Student: What is the target, and where does the binder sit on it?

Tutor: It is a SnoaL-like protein from Solirubrobacter, possibly just one domain. The site spans a helix rich in charged residues, neighbouring strands and loops. All structures and outcomes here are computed predictions, untested by experiment.

Student: Here is the target sequence: MTNDRVAVATLIARLYELLDEQRFDELDSVYADDAVLRFPNGELRGLTEVTAKARARAEQYPRMQHLNTDLRVEVDGDRAHGRSNHLAIHFEASGKRYDAGLVHHFEAARTAVGWRLVRVTGDLVWST

And the starting nanobody, numbered sequentially rather than by an antibody scheme: EVQLVESGGGLVQAGGSLRLSCVASGIMFDFTEVAWYRQPPGNERDWVATIEFKHEWVADSVKGRFTVSRDNAKNTLYLQMNSLEPEDTATYYCWDMKSFIWGQGTLVTVSS

Predicted complex (target, then binder):
């Protein structure tokens, strides 16, 4: 069993724990400073923008839950790639629900302080 | 059937300005995530700007030059493009993430 594969999977799980619990001040523990997020609703570059987007979504959807399943992780030295099915569940303050199903792709790099996500992309499959 | 219709494209000199409109038809335009994309000739569609709830997000390549806004009473999304450069030449599309609906596009040509 490769310790790196487990570390990267744990990193990805921690990301969504932080987002769901709105622990936005801790996102530097999972994202590199220069991380790039690319989703159908935009591209964000750097930890500052990524954190601001997470806070903005929490204003729009005070309650969220992100479920990652079928995660596959491949490690190649100091780089890793991951792929998952992703279900994002959102509630507006009104109680109205919005769900999205995506495929997520992750890139991670080993840094001096451990593994960090350098790229996350999401391909939207469906929404309600 | 829902449709999105862009307008306001045309030929403009470098340094000029244009304002694009995207009007929703067939539904009330109160979506929470609506975006502008552009497709330069012979290239893939690139994200330009998004209005999401109370926030605007703009691609680095157009930051400081383009502004996105909306008027929910008119079911209209706007893209204000200032300080246009030849690299801004593209067909511009509006897109609604929730419905997967794209507009038909409006061509912007920036001459040097």
């Amino acid at each position: 069993m490769t310790n790196d594969r487990v570390a990267v999977a744990t990193l990805i799980a921690r990301l969504y724990e932080l987002l769901d619990e709105q622990r936005f001040d801790e996102l530097d523990s999972v994202y590199a400073d220069d991380a790039v997020l690319r989703f159908p609703n935009g591209e964000l570059r750097g930890l500052t923008e990524v954190t601001a987007k997470a806070r903005a979504r929490a204003e729009q959807y005070p309650r969220m839950q992100h479920l990652n399943t079928d995660l596959r992780v491949e490690v190649d030295g100091d780089r890793a790639h991951g792929r998952s099915n992703h279900l994002a569940i959102h509630f507006e303050a009104s109680g109205k629900r919005y769900d999205a199903g995506l495929v997520h792709h992750f890139e991670a790099a080993r840094t001096a302080v451990g593994w960090r996500l350098v790229r996350v992309t999401g391909d939207l499959v469906w929404s309600t | 059937e829902v449709q999105l219709v862009e307008s306001g494209g045309g030929l403009v000199q470098a340094g000029g300005s244009l304002r694009l409109s995207c009007v929703a038809s067939g539904i009330m335009f109160d979506f929470t995530e609506v975006a502008w994309y552009r497709q330069p000739p012979g290239n893939e569609r690139d994200w330009v700007a998004t209005i999401e709830f109370k926030h605007e997000w703009v691609a680095d390549s157009v930051k400081g030059r383009f502004t996105v806004s909306r008027d929910n009473a008119k079911n209209t999304l706007y893209l204000q493009m200032n300080s246009l450069e030849p690299e801004d030449t593209a067909t511009y599309y509006c897109w609604d993430m929730k419905s997967f609906i794209w507009g038909q596009g409006t061509l912007v040509t920036v001459s040097s």

What does p.His55Tyr/p.Met97Ile do to the binder?

Tutor: It is predicted to improve binding and becomes the parent sequence. In CDR2, Tyr55 keeps histidine's packing on target Ala56 and hydrogen bond to Glu59, while binder Lys54 gains a salt bridge to Glu59. In CDR3, Ile97 stays against target Asn41 but trades Leu124 for Pro40. Either mutation could be responsible.

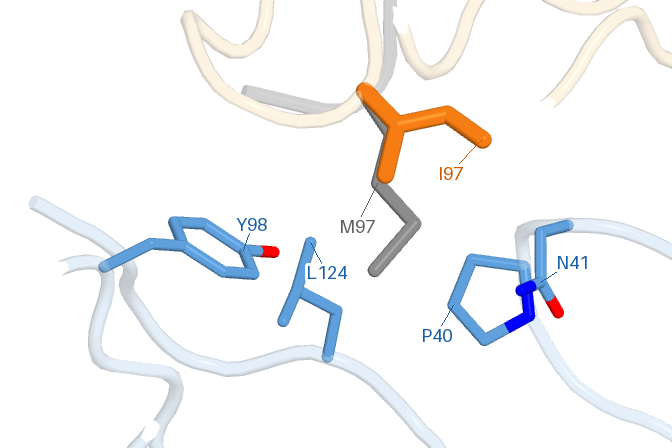
Binder p.Met97Ile near target Pro40, Asn41 and Leu124, with the old side chain gray, the new orange and the target blue. Throughout, dashed lines are the polar contacts of just the one model drawn; only those that persist from model to model count as bonds in the text.

Student: What about p.Thr32Pro/p.Lys98Trp?

Tutor: Predicted affinity is about the same, so the parent sequence stays. Pro32 in CDR1 gains packing on target Tyr98 and a backbone hydrogen bond to Gln60. Trp98 in CDR3 spreads over target His90, Tyr98, Asp99 and Ala100 but gives up lysine's salt bridge to Glu92. Gains and losses may cancel.

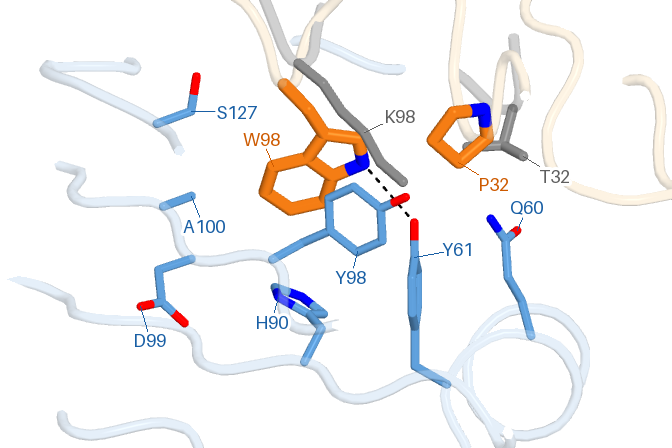
Binder p.Thr32Pro/p.Lys98Trp near target Gln60, His90 and Tyr98.

Student: And p.Trp57Asn?

Tutor: This design comes out behind in the prediction. The CDR2 tryptophan rests on target Leu44, Ala52 and Lys53. Asparagine instead hydrogen-bonds to Glu49 and the Glu43 backbone, which apparently cannot replace a broad ring covering nonpolar surface.

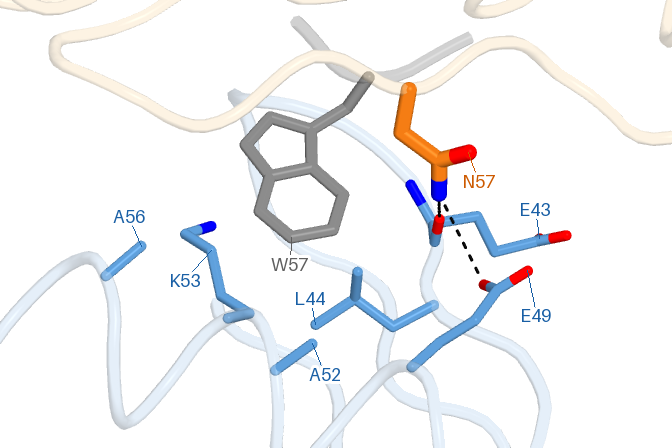
Binder p.Trp57Asn near target Leu44, Glu49, Ala52 and Lys53.

Student: How does p.Glu33Met/p.Thr50Ser fare?

Tutor: It is predicted to impair binding. Met33 in CDR1 touches target Tyr98 but, being uncharged, loses the salt bridge to Arg57. Ser50 in CDR2 keeps the hydrogen bond to the target's Asn41 backbone but loses threonine's packing there. Both losses could contribute.

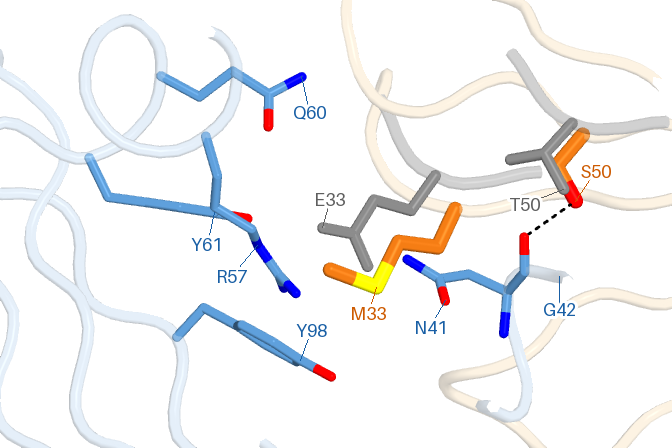
Binder p.Glu33Met/p.Thr50Ser near target Asn41, Arg57 and Tyr98.

Student: What happens with p.Phe53Leu/p.Tyr55Ile/p.Lys98Asp?

Tutor: Predicted affinity is far lower, with no reliable placement on the target. The design removes the CDR2 rings lying against target Ala56, Glu59 and Gln60, and reverses a charge paired with Glu92. Repulsion there is plausible, but the blame cannot be divided.

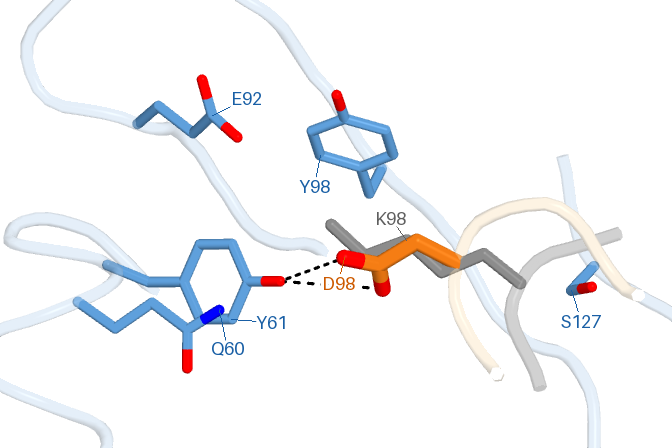
Binder p.Lys98Asp near target Tyr61, Glu92 and Tyr98.

Student: And p.Tyr55Ile alone?

Tutor: It is predicted to be harmful. Isoleucine still touches target Ala56 but cannot hydrogen-bond to Glu59, and binder Lys54 loses its salt bridge too. Histidine and tyrosine both make that hydrogen bond, so a polar ring seems to suit this spot.

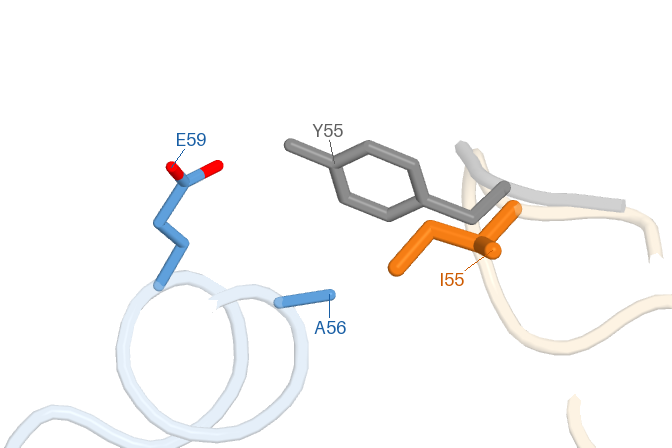
Binder p.Tyr55Ile near target Ala56 and Glu59.

Student: What of p.Lys54Ile/p.Tyr55Glu?

Tutor: It falls far behind in the prediction, and its position on the target is uncertain. Both original residues bond to target Glu59. Removing the positive charge and adding a negative one probably turns attraction into repulsion.

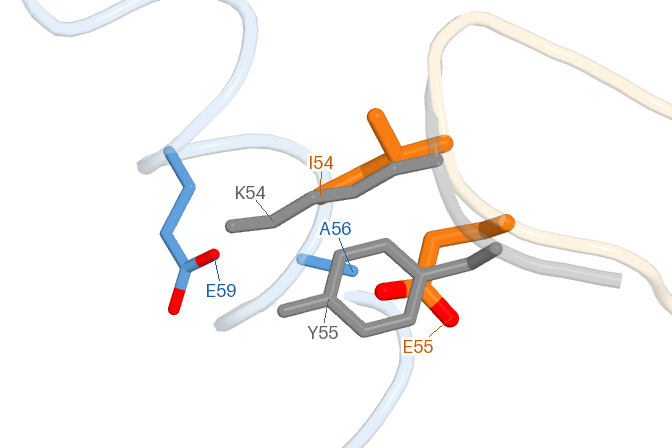
Binder p.Lys54Ile/p.Tyr55Glu near target Ala56 and Glu59.

Student: How about p.Thr32Lys/p.Glu33Tyr/p.Phe100Leu?

Tutor: Predicted affinity is lower. Lys32 pairs with target Glu92 but sits near the like-charged Lys96. Tyr33 reaches target Tyr61 and Tyr98 at the cost of the Arg57 salt bridge. In CDR3, Leu100 keeps target Leu124 but loses Trp126. The lost salt bridge is one suspect among several.

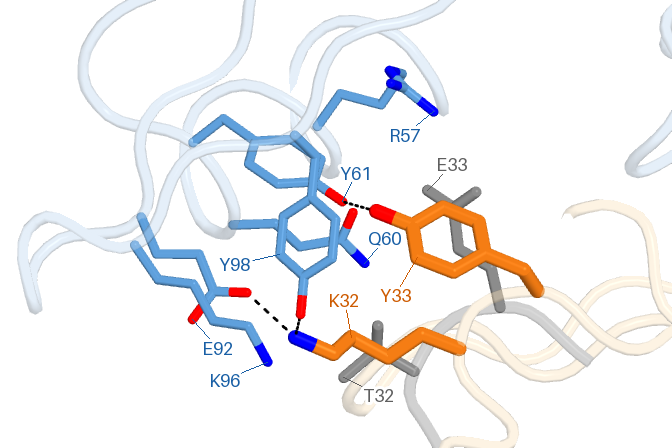
Binder p.Thr32Lys/p.Glu33Tyr near target Arg57, Tyr61, Glu92 and Lys96.

Student: And p.Lys54Gly/p.Lys98Trp?

Tutor: This is predicted to impair binding severely, leaving no dependable arrangement to inspect. Salt bridges to target Glu59 and Glu92 both go. Since binder Trp98 is tolerated alongside Pro32, suspicion falls on Gly54, which may also loosen CDR2, though it is not tested alone.

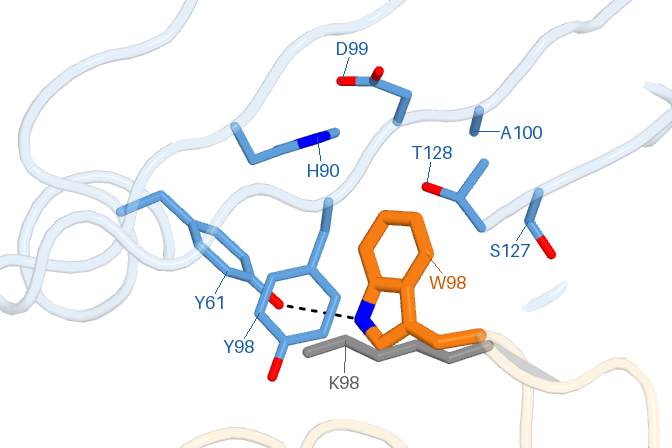
Binder p.Lys98Trp near target Tyr61, His90 and Tyr98.

Student: What does p.Phe53Arg/p.Lys98Trp/p.Phe100Asn do?

Tutor: It comes out ahead in the prediction and is the new parent sequence. Arg53 keeps phenylalanine's contact with target Gln60, adds a backbone hydrogen bond there and pairs with Glu92. Trp98 covers target Tyr61, His90 and Tyr98 through Ala100. Asn100 gives up packing on target Leu124 and Trp126. Arginine may take over the salt bridge that binder Lys98 leaves, letting tryptophan add packing without that cost.

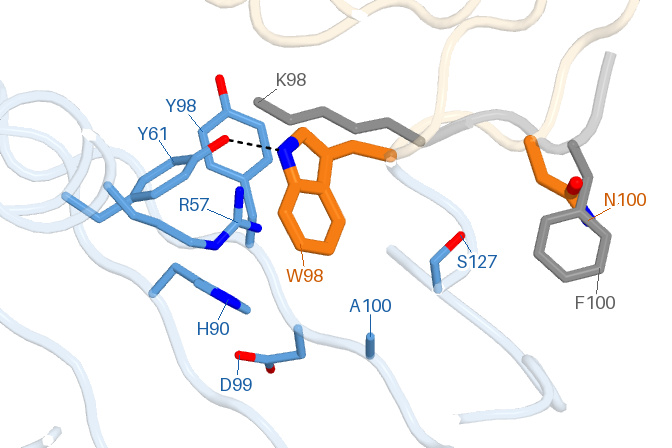
Binder p.Lys98Trp/p.Phe100Asn near target Tyr61, His90, Tyr98 and Ser127.

Student: What about p.Thr32Pro on this background?

Tutor: It is predicted to be helpful and joins the parent sequence. Proline keeps the backbone hydrogen bond to target Gln60 and packing on Tyr98, but loses threonine's hydrogen bond to Tyr98 and contact with Tyr61. The contacts don't explain the gain; perhaps proline stiffens CDR1 in a suitable shape.

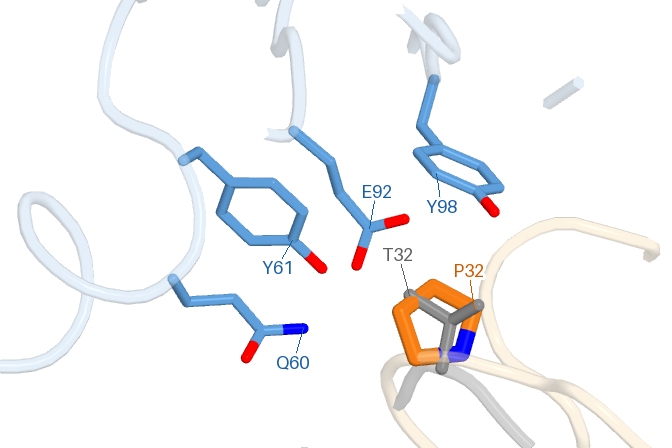
Binder p.Thr32Pro near target Gln60, Tyr61 and Tyr98.

Student: And p.Trp98Val?

Tutor: The mutation is predicted to be harmful. Valine retains only packing on target Tyr98, losing the wider surface and the hydrogen bonds to Tyr61, Ser127 and Thr128. Being hydrophobic seems insufficient without tryptophan's reach and ring NH.

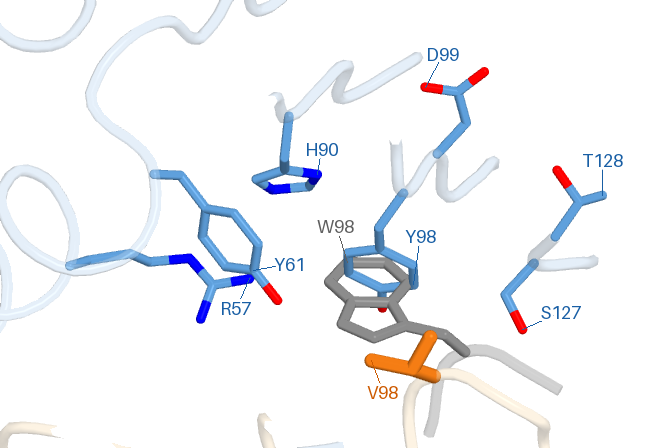
Binder p.Trp98Val near target Tyr61, His90, Tyr98 and Ser127.

Student: How does p.Pro32Ile/p.Arg53Ala/p.Asn100His fare?

Tutor: Predicted affinity is much lower, and no trustworthy complex emerges. Alanine cannot pair with target Glu92, and isoleucine removes proline's constraint beside Gln60. Binder Asn100 only grazes the target, so the other mutations are likelier causes.

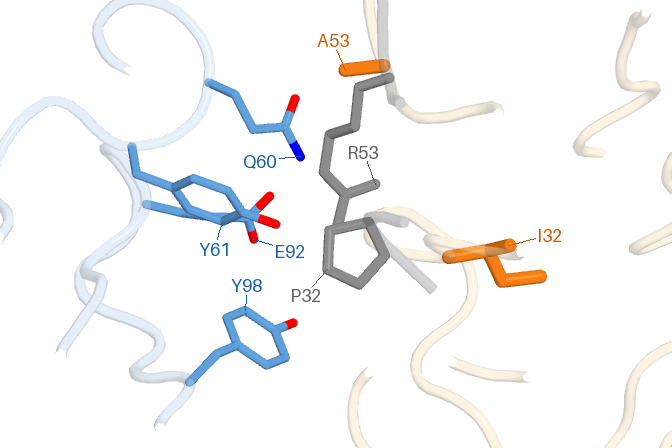
Binder p.Pro32Ile/p.Arg53Ala, laid onto the parent's pose, near target Gln60, Glu92 and Tyr98.

Student: What about p.Pro32Arg/p.Glu33Ser/p.Tyr55Phe?

Tutor: It comes out far behind in the prediction, without a convincing docked position. Serine drops the charge facing target Arg57, phenylalanine lacks the hydroxyl for Glu59, and arginine replaces the compact proline. Any of these could matter.

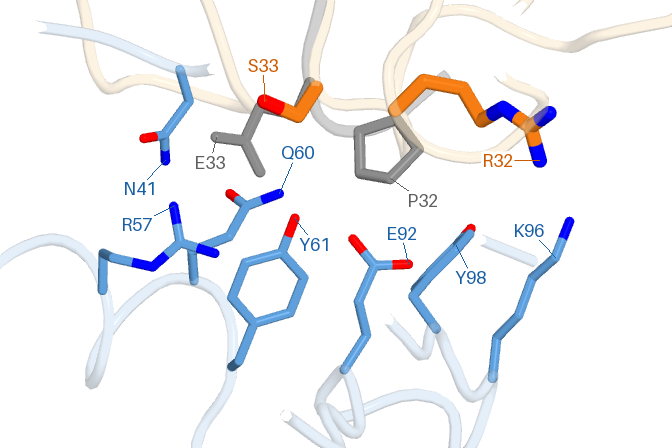
Binder p.Pro32Arg/p.Glu33Ser, laid onto the parent's pose, near target Arg57, Gln60 and Tyr98.

Student: And p.Val58Tyr/p.Ile97Leu?

Tutor: The pair is predicted to be harmless but no better, so it is not kept. Binder position 58, in CDR2, makes no lasting target contact either way. Leu97 loses packing on target Asn41 but keeps the backbone hydrogen bond to Ser127, suggesting some freedom of side-chain shape.

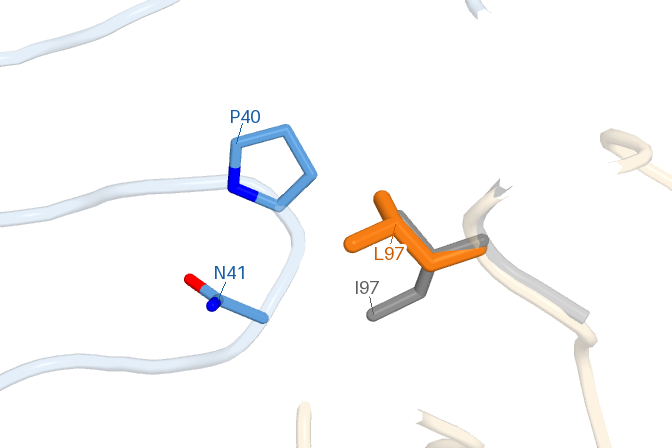
Binder p.Ile97Leu near target Pro40 and Asn41.

Student: What does p.Phe31Asn do?

Tutor: Predicted affinity is essentially unchanged, and the parent sequence stands. This CDR1 phenylalanine has no consistent target contact, and asparagine only brushes target Tyr98. The position appears peripheral.

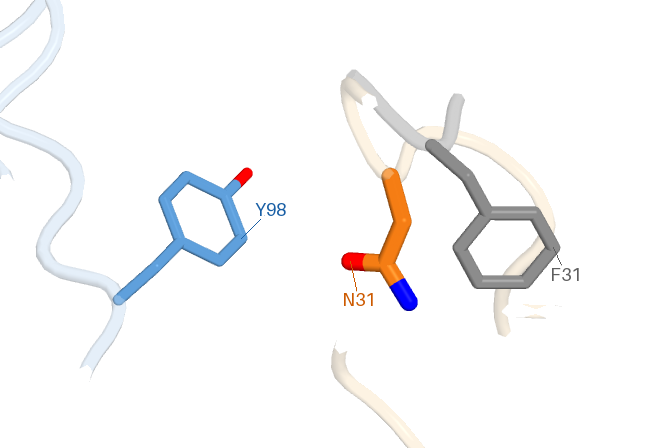
Binder p.Phe31Asn near target Tyr98.

Student: How about p.Pro32Gly/p.Glu33Met?

Tutor: It is predicted to impair binding greatly, and the binder's placement is unresolved. Methionine cannot reproduce glutamate's salt bridge to target Arg57 or its hydrogen bonds to Asn41 and Tyr61. Glycine may add to the damage by making CDR1 floppy.

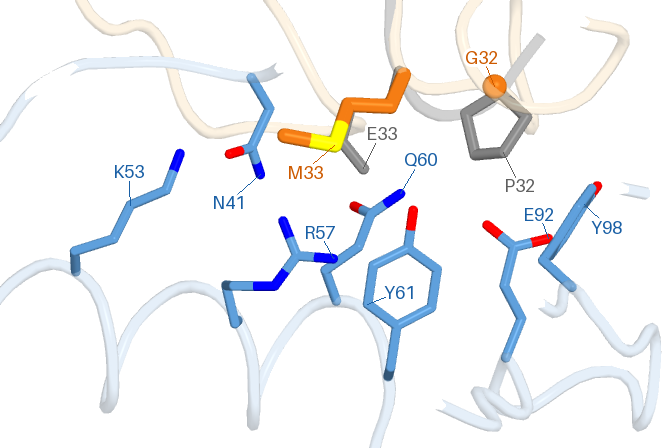
Binder p.Pro32Gly/p.Glu33Met, laid onto the parent's pose, near target Asn41, Arg57 and Tyr61.

Student: And p.Thr50Gly/p.Ile97Tyr/p.Trp98Leu?

Tutor: Predicted affinity is far lower. Gly50 loses the hydrogen bond to the target's Asn41 backbone, and Leu98 keeps only target Tyr98 and Ser127 from tryptophan's partners. Tyr97 packs on target Pro40, Asn41 and Leu124 but loses its backbone bond to Ser127. The losses probably outweigh that packing.

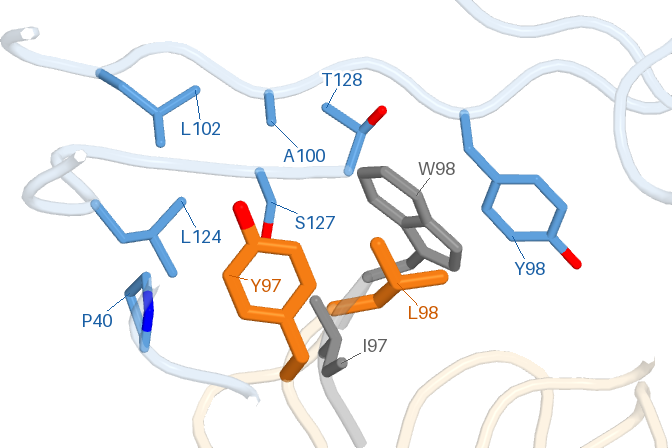
Binder p.Ile97Tyr/p.Trp98Leu near target Pro40, Tyr98, Leu124 and Ser127.

Student: What happens with p.Pro32Met?

Tutor: It is predicted to be very harmful. Methionine keeps proline's contacts and adds packing on target Gln60, Tyr61 and Glu92, yet binder Tyr55 loses its hold on Glu59. The longer chain may shift the binder, or the loop may miss proline's rigidity. More contacts need not mean a better design.

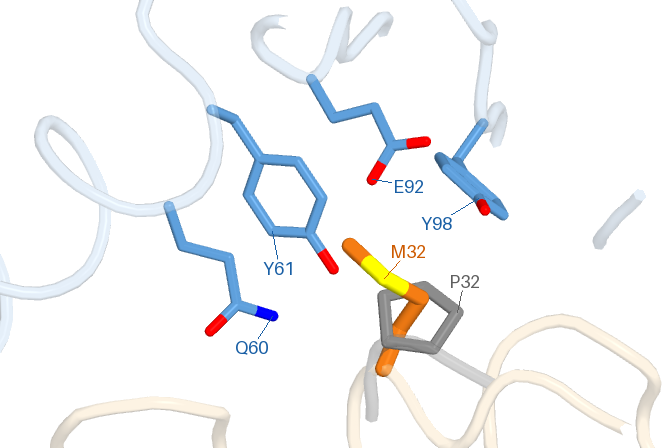
Binder p.Pro32Met near target Gln60, Tyr61, Glu92 and Tyr98.

Student: Which design is best overall?

Tutor: The one carrying p.Thr32Pro/p.Phe53Arg/p.His55Tyr/p.Met97Ile/p.Lys98Trp/p.Phe100Asn. It comes out far ahead of the start in the prediction, with a confidently modelled interface.

Its sequence is: EVQLVESGGGLVQAGGSLRLSCVASGIMFDFPEVAWYRQPPGNERDWVATIERKYEWVADSVKGRFTVSRDNAKNTLYLQMNSLEPEDTATYYCWDIWSNIWGQGTLVTVSS

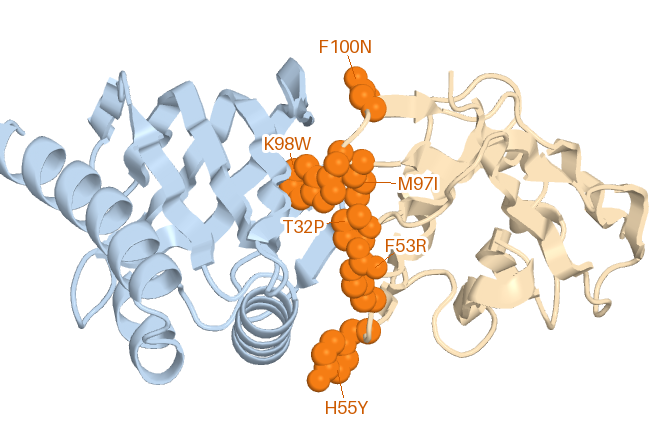
The final complex, with the target pale blue, the binder pale orange and side chains that differ from the start as orange spheres.

Student: So what does this target want from a binder?

Tutor: The predictions favor matched charges: binder Glu33 and Glu52 facing target Arg57, Lys54 facing Glu59, and Arg53 facing Glu92. They also favor large rings: binder Trp57 over target Leu44, Ala52 and Lys53, Trp98 across the surface around target Tyr98, and Tyr55 with its hydrogen bond to Glu59.

In the binder, compact, rigid proline does best at 32, and Thr50 and Ile97 sit against target Asn41. Framework Tyr37, Trp47, Asp60 and Lys63 also make contacts, though their importance is untested. Binder positions 31 and 58 look tolerant, and 100 need not be aromatic.

The predictions argue against shrinking the binder's tryptophans at 57 and 98, losing the hydrogen bond at 55 or putting a long side chain at 32. Designs that remove the charge at 33 or 54 also consistently fall behind, though always with other mutations present.